# An antibody Fv against the sulfurtransferase TusD

The target was the sulfurtransferase TusD from Litorivicinus lipolyticus, possibly a single domain of the protein.

Target sequence: MKPYSLLISHESDATALDIARAMQATHQGLYRLFFFQAGVSQLNTNCYPTAGQSMAEQWSDFFAATQVDALACVTSALARGVLDTTQATKLGRHPTLCAGAALGGLGQLADAYEHSRVVHIK

Starting Fv: VH: EVQLVESGGGLVQPGGSLRLSCVASGFDFIIHTMNWVRQAPGKGLEWLSYILQSGSRIYYADSVKGRFTISRDNAKNSMYLQMNSLRAEDTAVYYCVRSGFLFADDRGGVILDSWGQGTLVTVSS VL: DIVMTQSPLSLPVTPGEPASISCRSSQSLLRGGRILLDWYLQKPGQSPQLLIYLASNRASGVPDRFSGSGSGTDFTLKISRVEAEDVGVYYCMQTLGPYTFGQGTRLEIK

Predicted structure:
């Protein structure tokens, strides 16, 4: 049976993270987390809540613990100021993408559909 | 039963190249990060590289960065290590190693849960 | 890279006596409520096997005479009563950054 992947397009709640934790606890594991559209904002270290740990910090802790393949759509990310070191340097900005994630393209989303069961969390 | 079988080791001259292979069976290869770890004769363990499930992200130890290239072919349940510009200090047994995941309470972590038998690489004049 | 330093490097022990192995990291291994440190045993002629994960948790099948402890940068593996089957080289390893092992501690029966 194919593993699961998550396509995450909703901004700012812990639903996707809670589902990822639950799926990691199953025997099937996670193939890929792909953050798309508004979902990339969850990985922005400049998004700060009024209290508690940011979503970017929570995701980074999950990525560090699990080493899941976590990618953010490059187009969605650039449009929302979510930048890795390479893109930040090109734009004269500071990196904002949390540790443990990388930028990726729609080809890697297509790869997830080929090799896993993709669940879209809107 | 999890099996990891390395091959491709042998004798090579300094400056030469060698390609190691690891064939996996008994588990779902595409959901596991895979690693290379080496051990020089009479010495300790040295982690070299890992490659995430799809091959999209790769990490190297400083000692081999720029000289070694890890890759995987998920259709063949195989992982590879291309070793270029070999040096005498690269002489070692090379292990193919699977990453696993274990929980302590509600938090988990990555561990190295399955190791092959190793393949010997000797770099000598 | 995170440097892992073990002591002692050689540990001769009389059977039935306790043993203690120290591991020190060059930076804290605490991340997200987890201590990213594992212990492995390589018995003579064998591949390494996991003993302890996340600093203090015994892997499946590991006898309860093995225990791990520590925090931050200082970690200890203890064997309450050494048996002949415990001979081998013990390694600590961190998984916070690019993985690094300690130098290894060779436990021998004297």
């Amino acid at each position: 049976m194919k593993p699961y992947s998550l396509l995450i397009s909703h901004e700012s709640d812990a639903t996707a993270l809670d589902i990822a934790r639950a799926m990691q606890a199953t025997h099937q594991g996670l193939y890929r987390l792909f953050f798309f559209q508004a979902g990339v904002s969850q990985l922005n270290t400049n998004c700060y809540p009024t209290a508690g740990q940011s979503m970017a910090e929570q995701w980074s802790d999950f990525f560090a613990a699990t080493q899941v393949d976590a990618l953010a759509c490059v187009t969605s990310a650039l449009a929302r100021g979510v930048l890795d070191t390479t893109q930040a340097t090109k734009l004269g900005r500071h990196p904002t993408l949390c540790a443990g994630a990388a930028l990726g393209g729609l080809g890697q989303l297509a790869d997830a559909y080929e090799h896993s069961r993709v669940v879209h969390i809107k | 039963e999890v099996q990891l079988v390395e091959s491709g080791g042998g004798l090579v001259q300094p400056g030469g190249s060698l390609r190691l292979s690891c064939v996996a069976s008994g588990f779902d290869f595409i959901i596991h990060t895979m690693n290379w770890v080496r051990q020089a004769p009479g010495k300790g363990l040295e982690w070299l590289s890992y490659i995430l499930q799809s091959g999209s992200r790769i990490y190297y130890a400083d000692s081999v960065k720029g000289r070694f290239t890890i890759s995987r072919d998920n259709a063949k349940n195989s992982m590879y290590l291309q070793m270029n510009s070999l040096r005498a200090e690269d002489t070692a047994v090379y292990y193919c190693v699977r990453s696993g995941f274990l929980f302590a309470d509600d938090r988990g972590g990555v561990i190295l849960d399955s190791w092959g038998q190793g393949t010997l690489v000797t770099v000598s004049s | 890279d995170i440097v892992m330093t073990q002591s002692p490097l050689s540990l001769p022990v009389t059977p039935g006596e306790p043993a203690s192995i120290s591991c020190r990291s060059s930076q804290s291994l605490l991340r997200g409520g987890r201590i990213l440190l594992d212990w492995y045993l390589q018995k003579p002629g064998q591949s390494p096997q996991l003993l302890i994960y996340l600093a203090s948790n015994r892997a499946s099948g590991v006898p309860d005479r093995f225990s791990g402890s520590g925090s931050g940068t200082d970690f200890t593996l203890k064997i309450s009563r050494v048996e002949a089957e415990d001979v081998g080289v013990y390694y600590c390893m961190q998984t916070l950054g690019p993985y690094t092992f300690g130098q290894g501690t060779r436990l021998e029966i004297k």

The site centred on the target's Q67–D69 loop and the helix leading into it, which carries D61, A65 and T66. Around these lay a patch formed by P3, Y31 and H115, the helical Q24 and A25, and the strand residues R32, A70, L71 and A102.

Binder residues are marked VH or VL, and unmarked residues belong to the target. Numbering is sequential along each chain and follows no antibody scheme. All structures and effects on binding were computed with a model, and none was measured. Each trial was compared with the reference, the best design up to that point.

## CDR-H2 and CDR-H3 around the central loop

The first trial combined VH S54M and VH S56R, and was predicted to impair binding severely. VH S54 had hydrogen-bonded to R32 and D69, and VH S56 to D69. The variant could not be placed reliably, so its contacts are unknown. Long side chains may have crowded this polar corner, but the blame could not be divided between them.

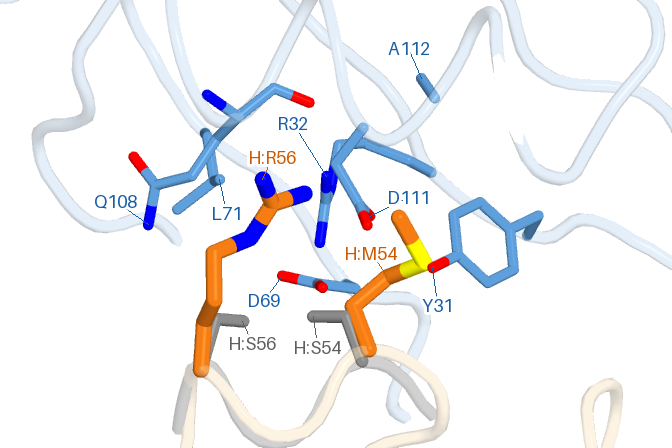
VH S54M and VH S56R overlaid on the earlier pose near R32, D69 and L71, with old side chains gray, new ones orange and target residues blue. Dashes in these pictures mark polar contacts in a single prediction; the text counts only contacts that most of the models share.

With VH V110Y, predicted affinity fell sharply. The valine in CDR-H3 had rested against T66 and Q67, while its backbone hydrogen-bonded to that of A65. No dependable pose emerged for the tyrosine. Where main chains approach so closely, there was probably too little room for an aromatic ring.

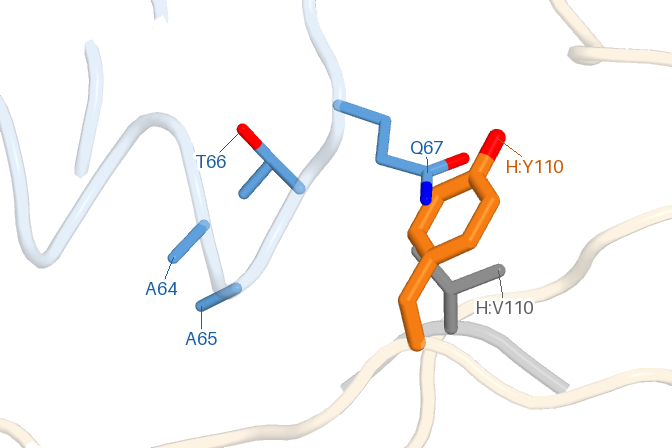
VH V110Y beside A65, T66 and Q67.

VH R57Q together with VH G108S was predicted to strengthen binding, and the pair became the reference. The arginine had hydrogen-bonded to the backbone of G100. The shorter, neutral glutamine bonded to the backbone of A70 instead and lay against A102, which may have been a snugger fit to the strands. VH S108 only grazed A65 and T66, much as the glycine had grazed A65. The contacts changed more at VH 57, but neither mutation was tested alone.

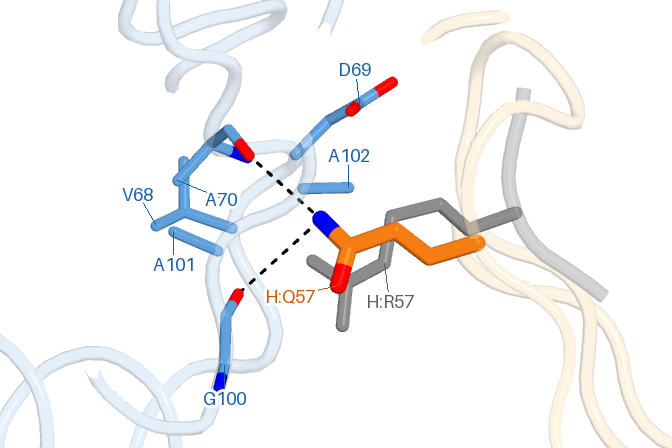
VH R57Q among D69, A70, G100 and A102.

VH S54G outperformed that reference in silico and was carried forward. It gave up the serine's side-chain hydrogen bonds to R32 and D69 but kept the backbone bond to D69. VH S56 also let go of D69, while VH Q57 gained a hydrogen bond to it and contact with L71. Glycine takes little space and permits unusual backbone angles, so it plausibly let CDR-H2 settle in a way that outweighed the lost bonds.

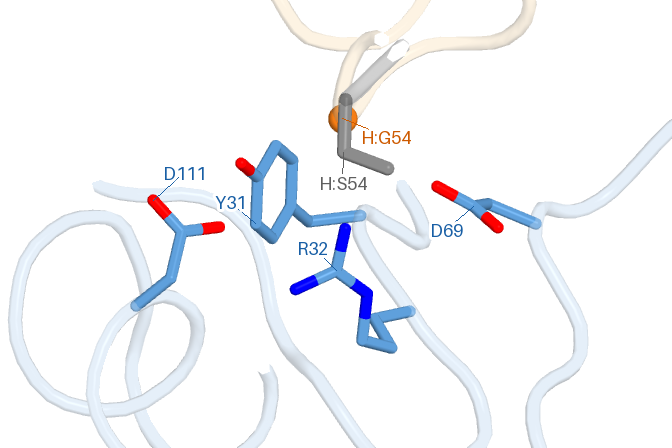
VH S54G near Y31, R32 and D69.

## The Q24–A25 edge and the region of Q67

Pairing VH Y50M with VH F103M left predicted binding about the same, and the reference stood. VH Y50 made only light contact with Q67 at this stage, whereas the methionine leaned against it. VH M103 lost the phenylalanine's contacts with Q24 and A25, and VH S56 gained contact with L71. Either these changes mattered little or they cancelled.

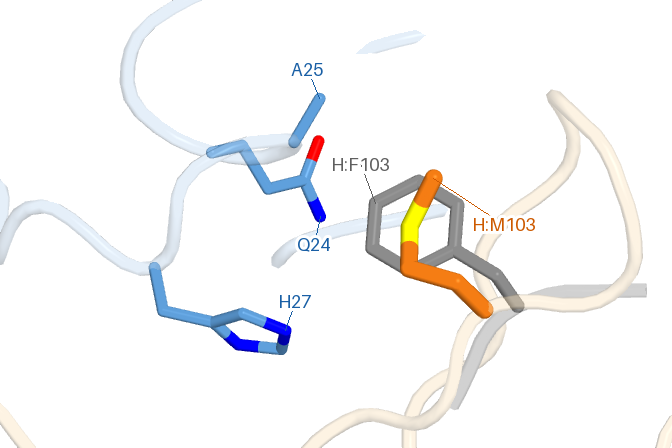
VH F103M near Q24, A25 and H27.

VH F103V alone also made no appreciable difference in silico and was not kept. The valine had no lasting contact with the target. Since leaving Q24 and A25 cost nothing evident, the ring at this edge probably contributed little.

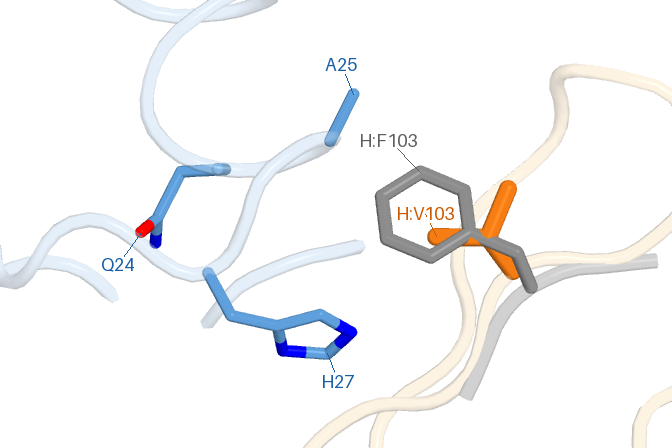
VH F103V near Q24, A25 and H27.

## The D69 face and neighbouring loops

The modelled interface deteriorated badly with VH G54I and VH S99E. The glycine's backbone had bonded to D69, and VH S99 had hydrogen-bonded to Q67. The model found no convincing arrangement for the variant. A branched isoleucine could have strained CDR-H2, and glutamate could have buried a charge beside Q67. Either might have been enough.

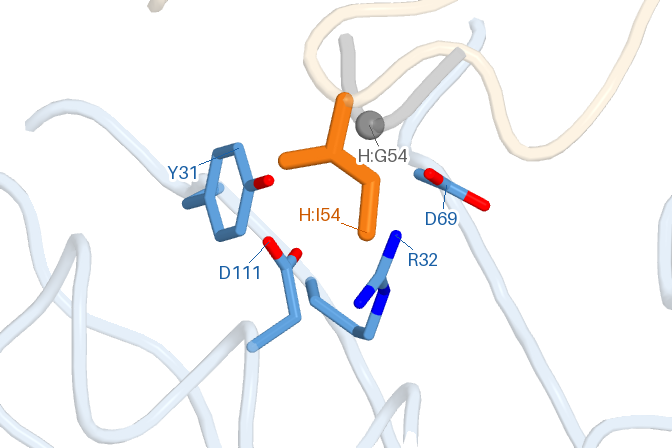
VH G54I overlaid on the earlier pose near Y31, R32 and D69.

VH D28E with VH L52D was predicted to weaken binding greatly. VH D28 had only brushed M1 and P3, whereas VH L52 had lain against D69. Again there was no trustworthy pose. Placing one carboxylate next to another made VH L52D the likelier cause, although this pair could not establish that.

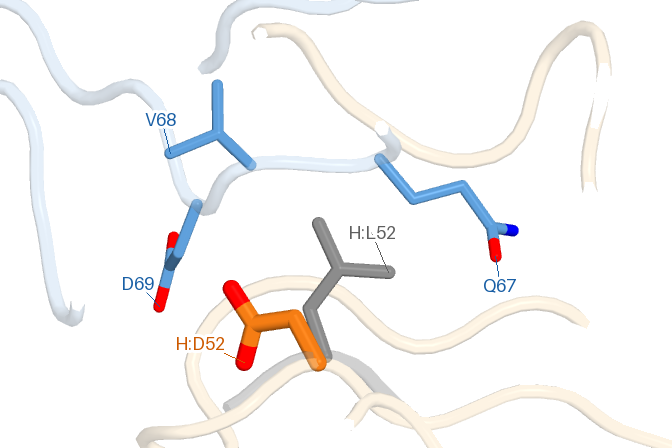
VH L52D overlaid on the earlier pose beside Q67, V68 and D69.

Predicted affinity rose with VH S56T and VH S99T, and both entered the reference. Each added a methyl group while keeping a hydroxyl. VH T56 stayed in loose contact with R32, L71 and Q108, and VH T99 only skimmed Q67, without the serine's hydrogen bond. Q67 instead gained a hydrogen bond from VH Y50 and closer contact with VL Y99. The benefit may thus have been indirect, and it could not be assigned to either threonine.

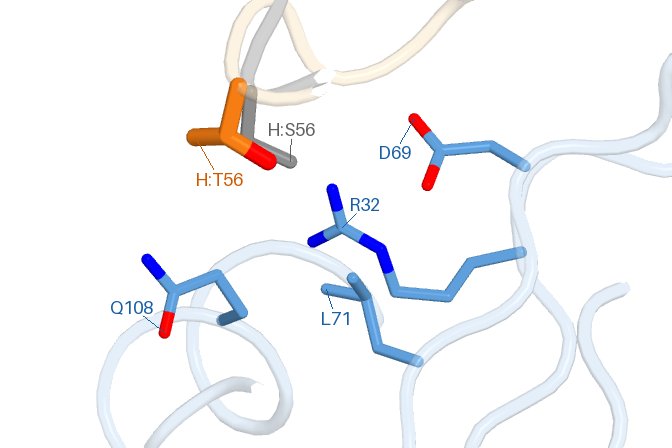
VH S56T near R32, D69, L71 and Q108.

## CDR-H1 and its surroundings

VH T33V was predicted to improve binding and was adopted. Replacing a hydroxyl with a methyl preserved the shape, and both residues made only slight contact with Q67. The differences appeared elsewhere. VH Q53 exchanged a hydrogen bond to the backbone of L30 for one to the backbone of Q67, and its own backbone bonded to D69. VL R31 also gained contact with S60. A nonpolar side chain here perhaps seated the neighbouring loops better.

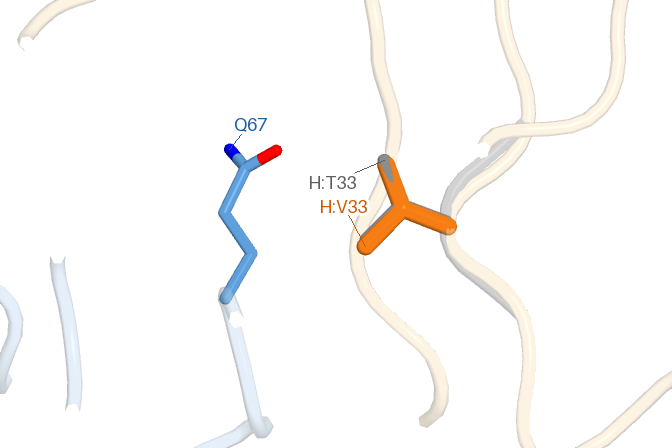
VH T33V beside Q67.

The combination of VH I30D and VH S108I underperformed by a wide margin in silico. VH I30 had nestled against P3, Y31 and H115, while VH S108 had just reached A65 and T66. The variant's placement was too uncertain to read. Aspartate would be a poor partner for that largely nonpolar patch, but added bulk beside the helix could also have contributed.

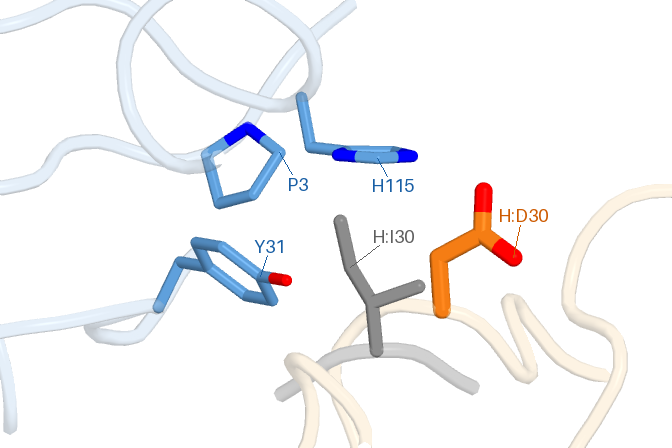
VH I30D overlaid on the earlier pose against P3, Y31 and H115.

## The D69 contact, the helical edge and Q67

VH L52N lowered predicted affinity steeply. The asparagine still lay against D69, and VH T56 and VH Q57 gained hydrogen bonds to D69 and the G100 backbone, respectively. However, VH Q53 lost its contact with Y31 and its backbone bond to D69, and VH I31 came away from G29. Even a neutral replacement of similar size was costly, suggesting that the leucine's nonpolar bulk helped position CDR-H2.

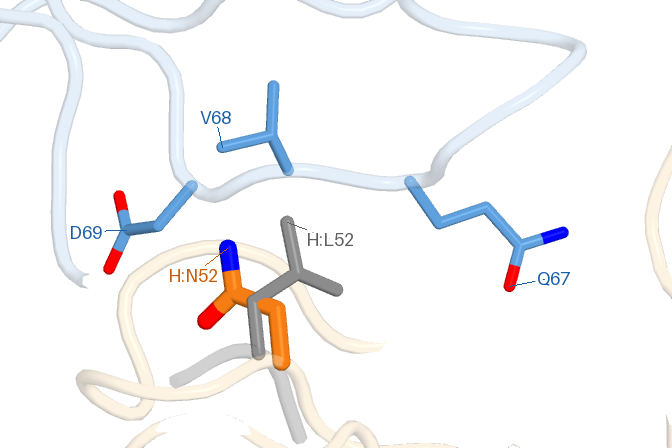
VH L52N beside Q67, V68 and D69.

The modelled interface was essentially unchanged by VH F103Y, so the phenylalanine stayed. Both rings touched A25, and the hydroxyl added no new interaction. This agreed with the tolerance shown for methionine and valine.

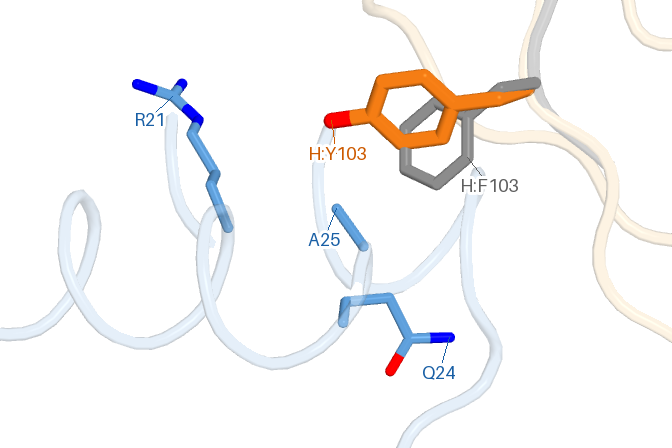
VH F103Y near R21, Q24 and A25.

VH Y50S with VL Y99R was predicted to impair binding heavily. Both tyrosines had pressed against Q67 and hydrogen-bonded to it. The serine fell out of contact, and the arginine kept only a hydrogen bond. VH V33 closed in on Q67, but contacts were lost between VH I30 and H115, VH I31 and G29, and VH Q53 and V68. The rings probably enclosed Q67 in a way that a hydrogen bond could not replace, though their separate shares remained unknown.

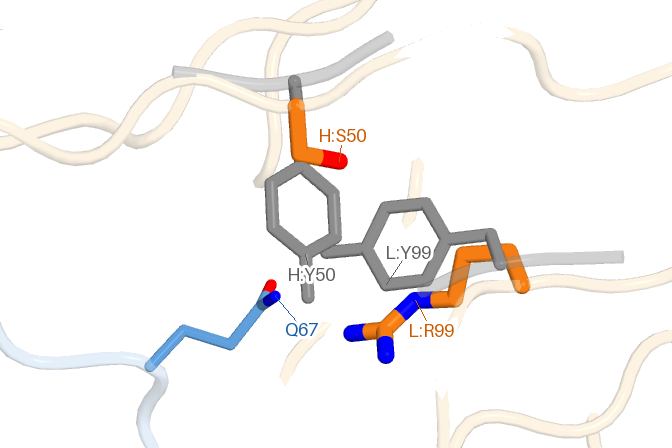
VL Y99R and VH Y50S around Q67.

VH L52S also fell far short of the reference in silico. The serine stayed against D69 and hydrogen-bonded to it, as did the backbone of VH G55. Yet VH Y50 lost its bond to Q67, and VH Q53 swung back to L30, giving up its bond to the Q67 backbone and its own backbone bond to D69. As with asparagine, new polar contacts apparently could not make up for a disturbed loop.

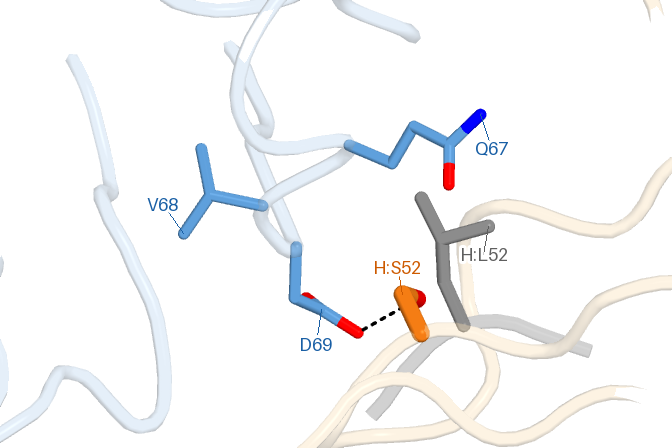
VH L52S beside Q67, V68 and D69.

## The assembled interface

The best design was the reference established by VH T33V, which also carried VH S54G, S56T, R57Q, S99T and G108S. Its interface was modelled with confidence, and it was predicted to bind far better than the starting Fv.

Final Fv: VH: EVQLVESGGGLVQPGGSLRLSCVASGFDFIIHVMNWVRQAPGKGLEWLSYILQGGTQIYYADSVKGRFTISRDNAKNSMYLQMNSLRAEDTAVYYCVRTGFLFADDRSGVILDSWGQGTLVTVSS VL: DIVMTQSPLSLPVTPGEPASISCRSSQSLLRGGRILLDWYLQKPGQSPQLLIYLASNRASGVPDRFSGSGSGTDFTLKISRVEAEDVGVYYCMQTLGPYTFGQGTRLEIK

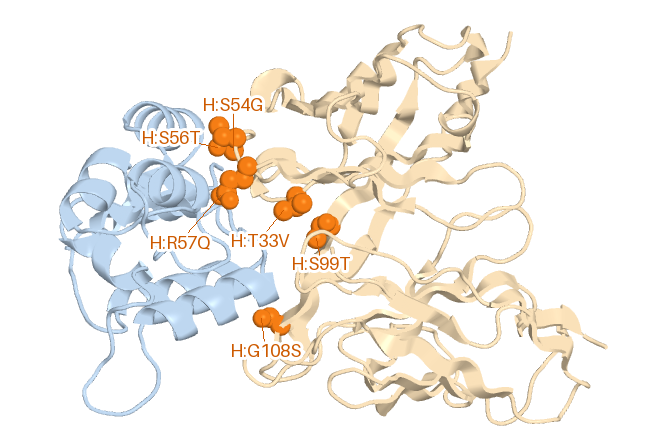
The whole final complex, with the target pale blue, the binder pale orange and side chains that differ from the start as orange spheres.

## What the target wants from a binder

The predictions favored a close fit around Q67–D69. On the D69 side, that meant leucine at VH 52, glycine at VH 54 and a VH Q53 placed to bond with the target's backbone. Glutamine at VH 57 reached D69 and the adjoining strands, though it was introduced only in a pair. Around Q67, the favored arrangement had tyrosines at VH 50 and VL 99, with compact valines at VH 33 and VH 110. Methionine at VH 50 was tolerated in one earlier pairing.

Further out, VH I30 covered the P3, Y31 and H115 patch, and VL R31 formed a salt bridge with D61 whose importance was never tested. VH 103 accepted every substitution tried, without gain.

The clearest things to avoid were a polar residue at VH 52 and a bulky ring at VH 110. Paired mutations gave less certain warnings against large side chains at VH 54, 56 and 108, acidic ones at VH 30 and 99, and removal of both tyrosines. Throughout, the predictions appeared to reward well-seated loops more than extra hydrogen bonds.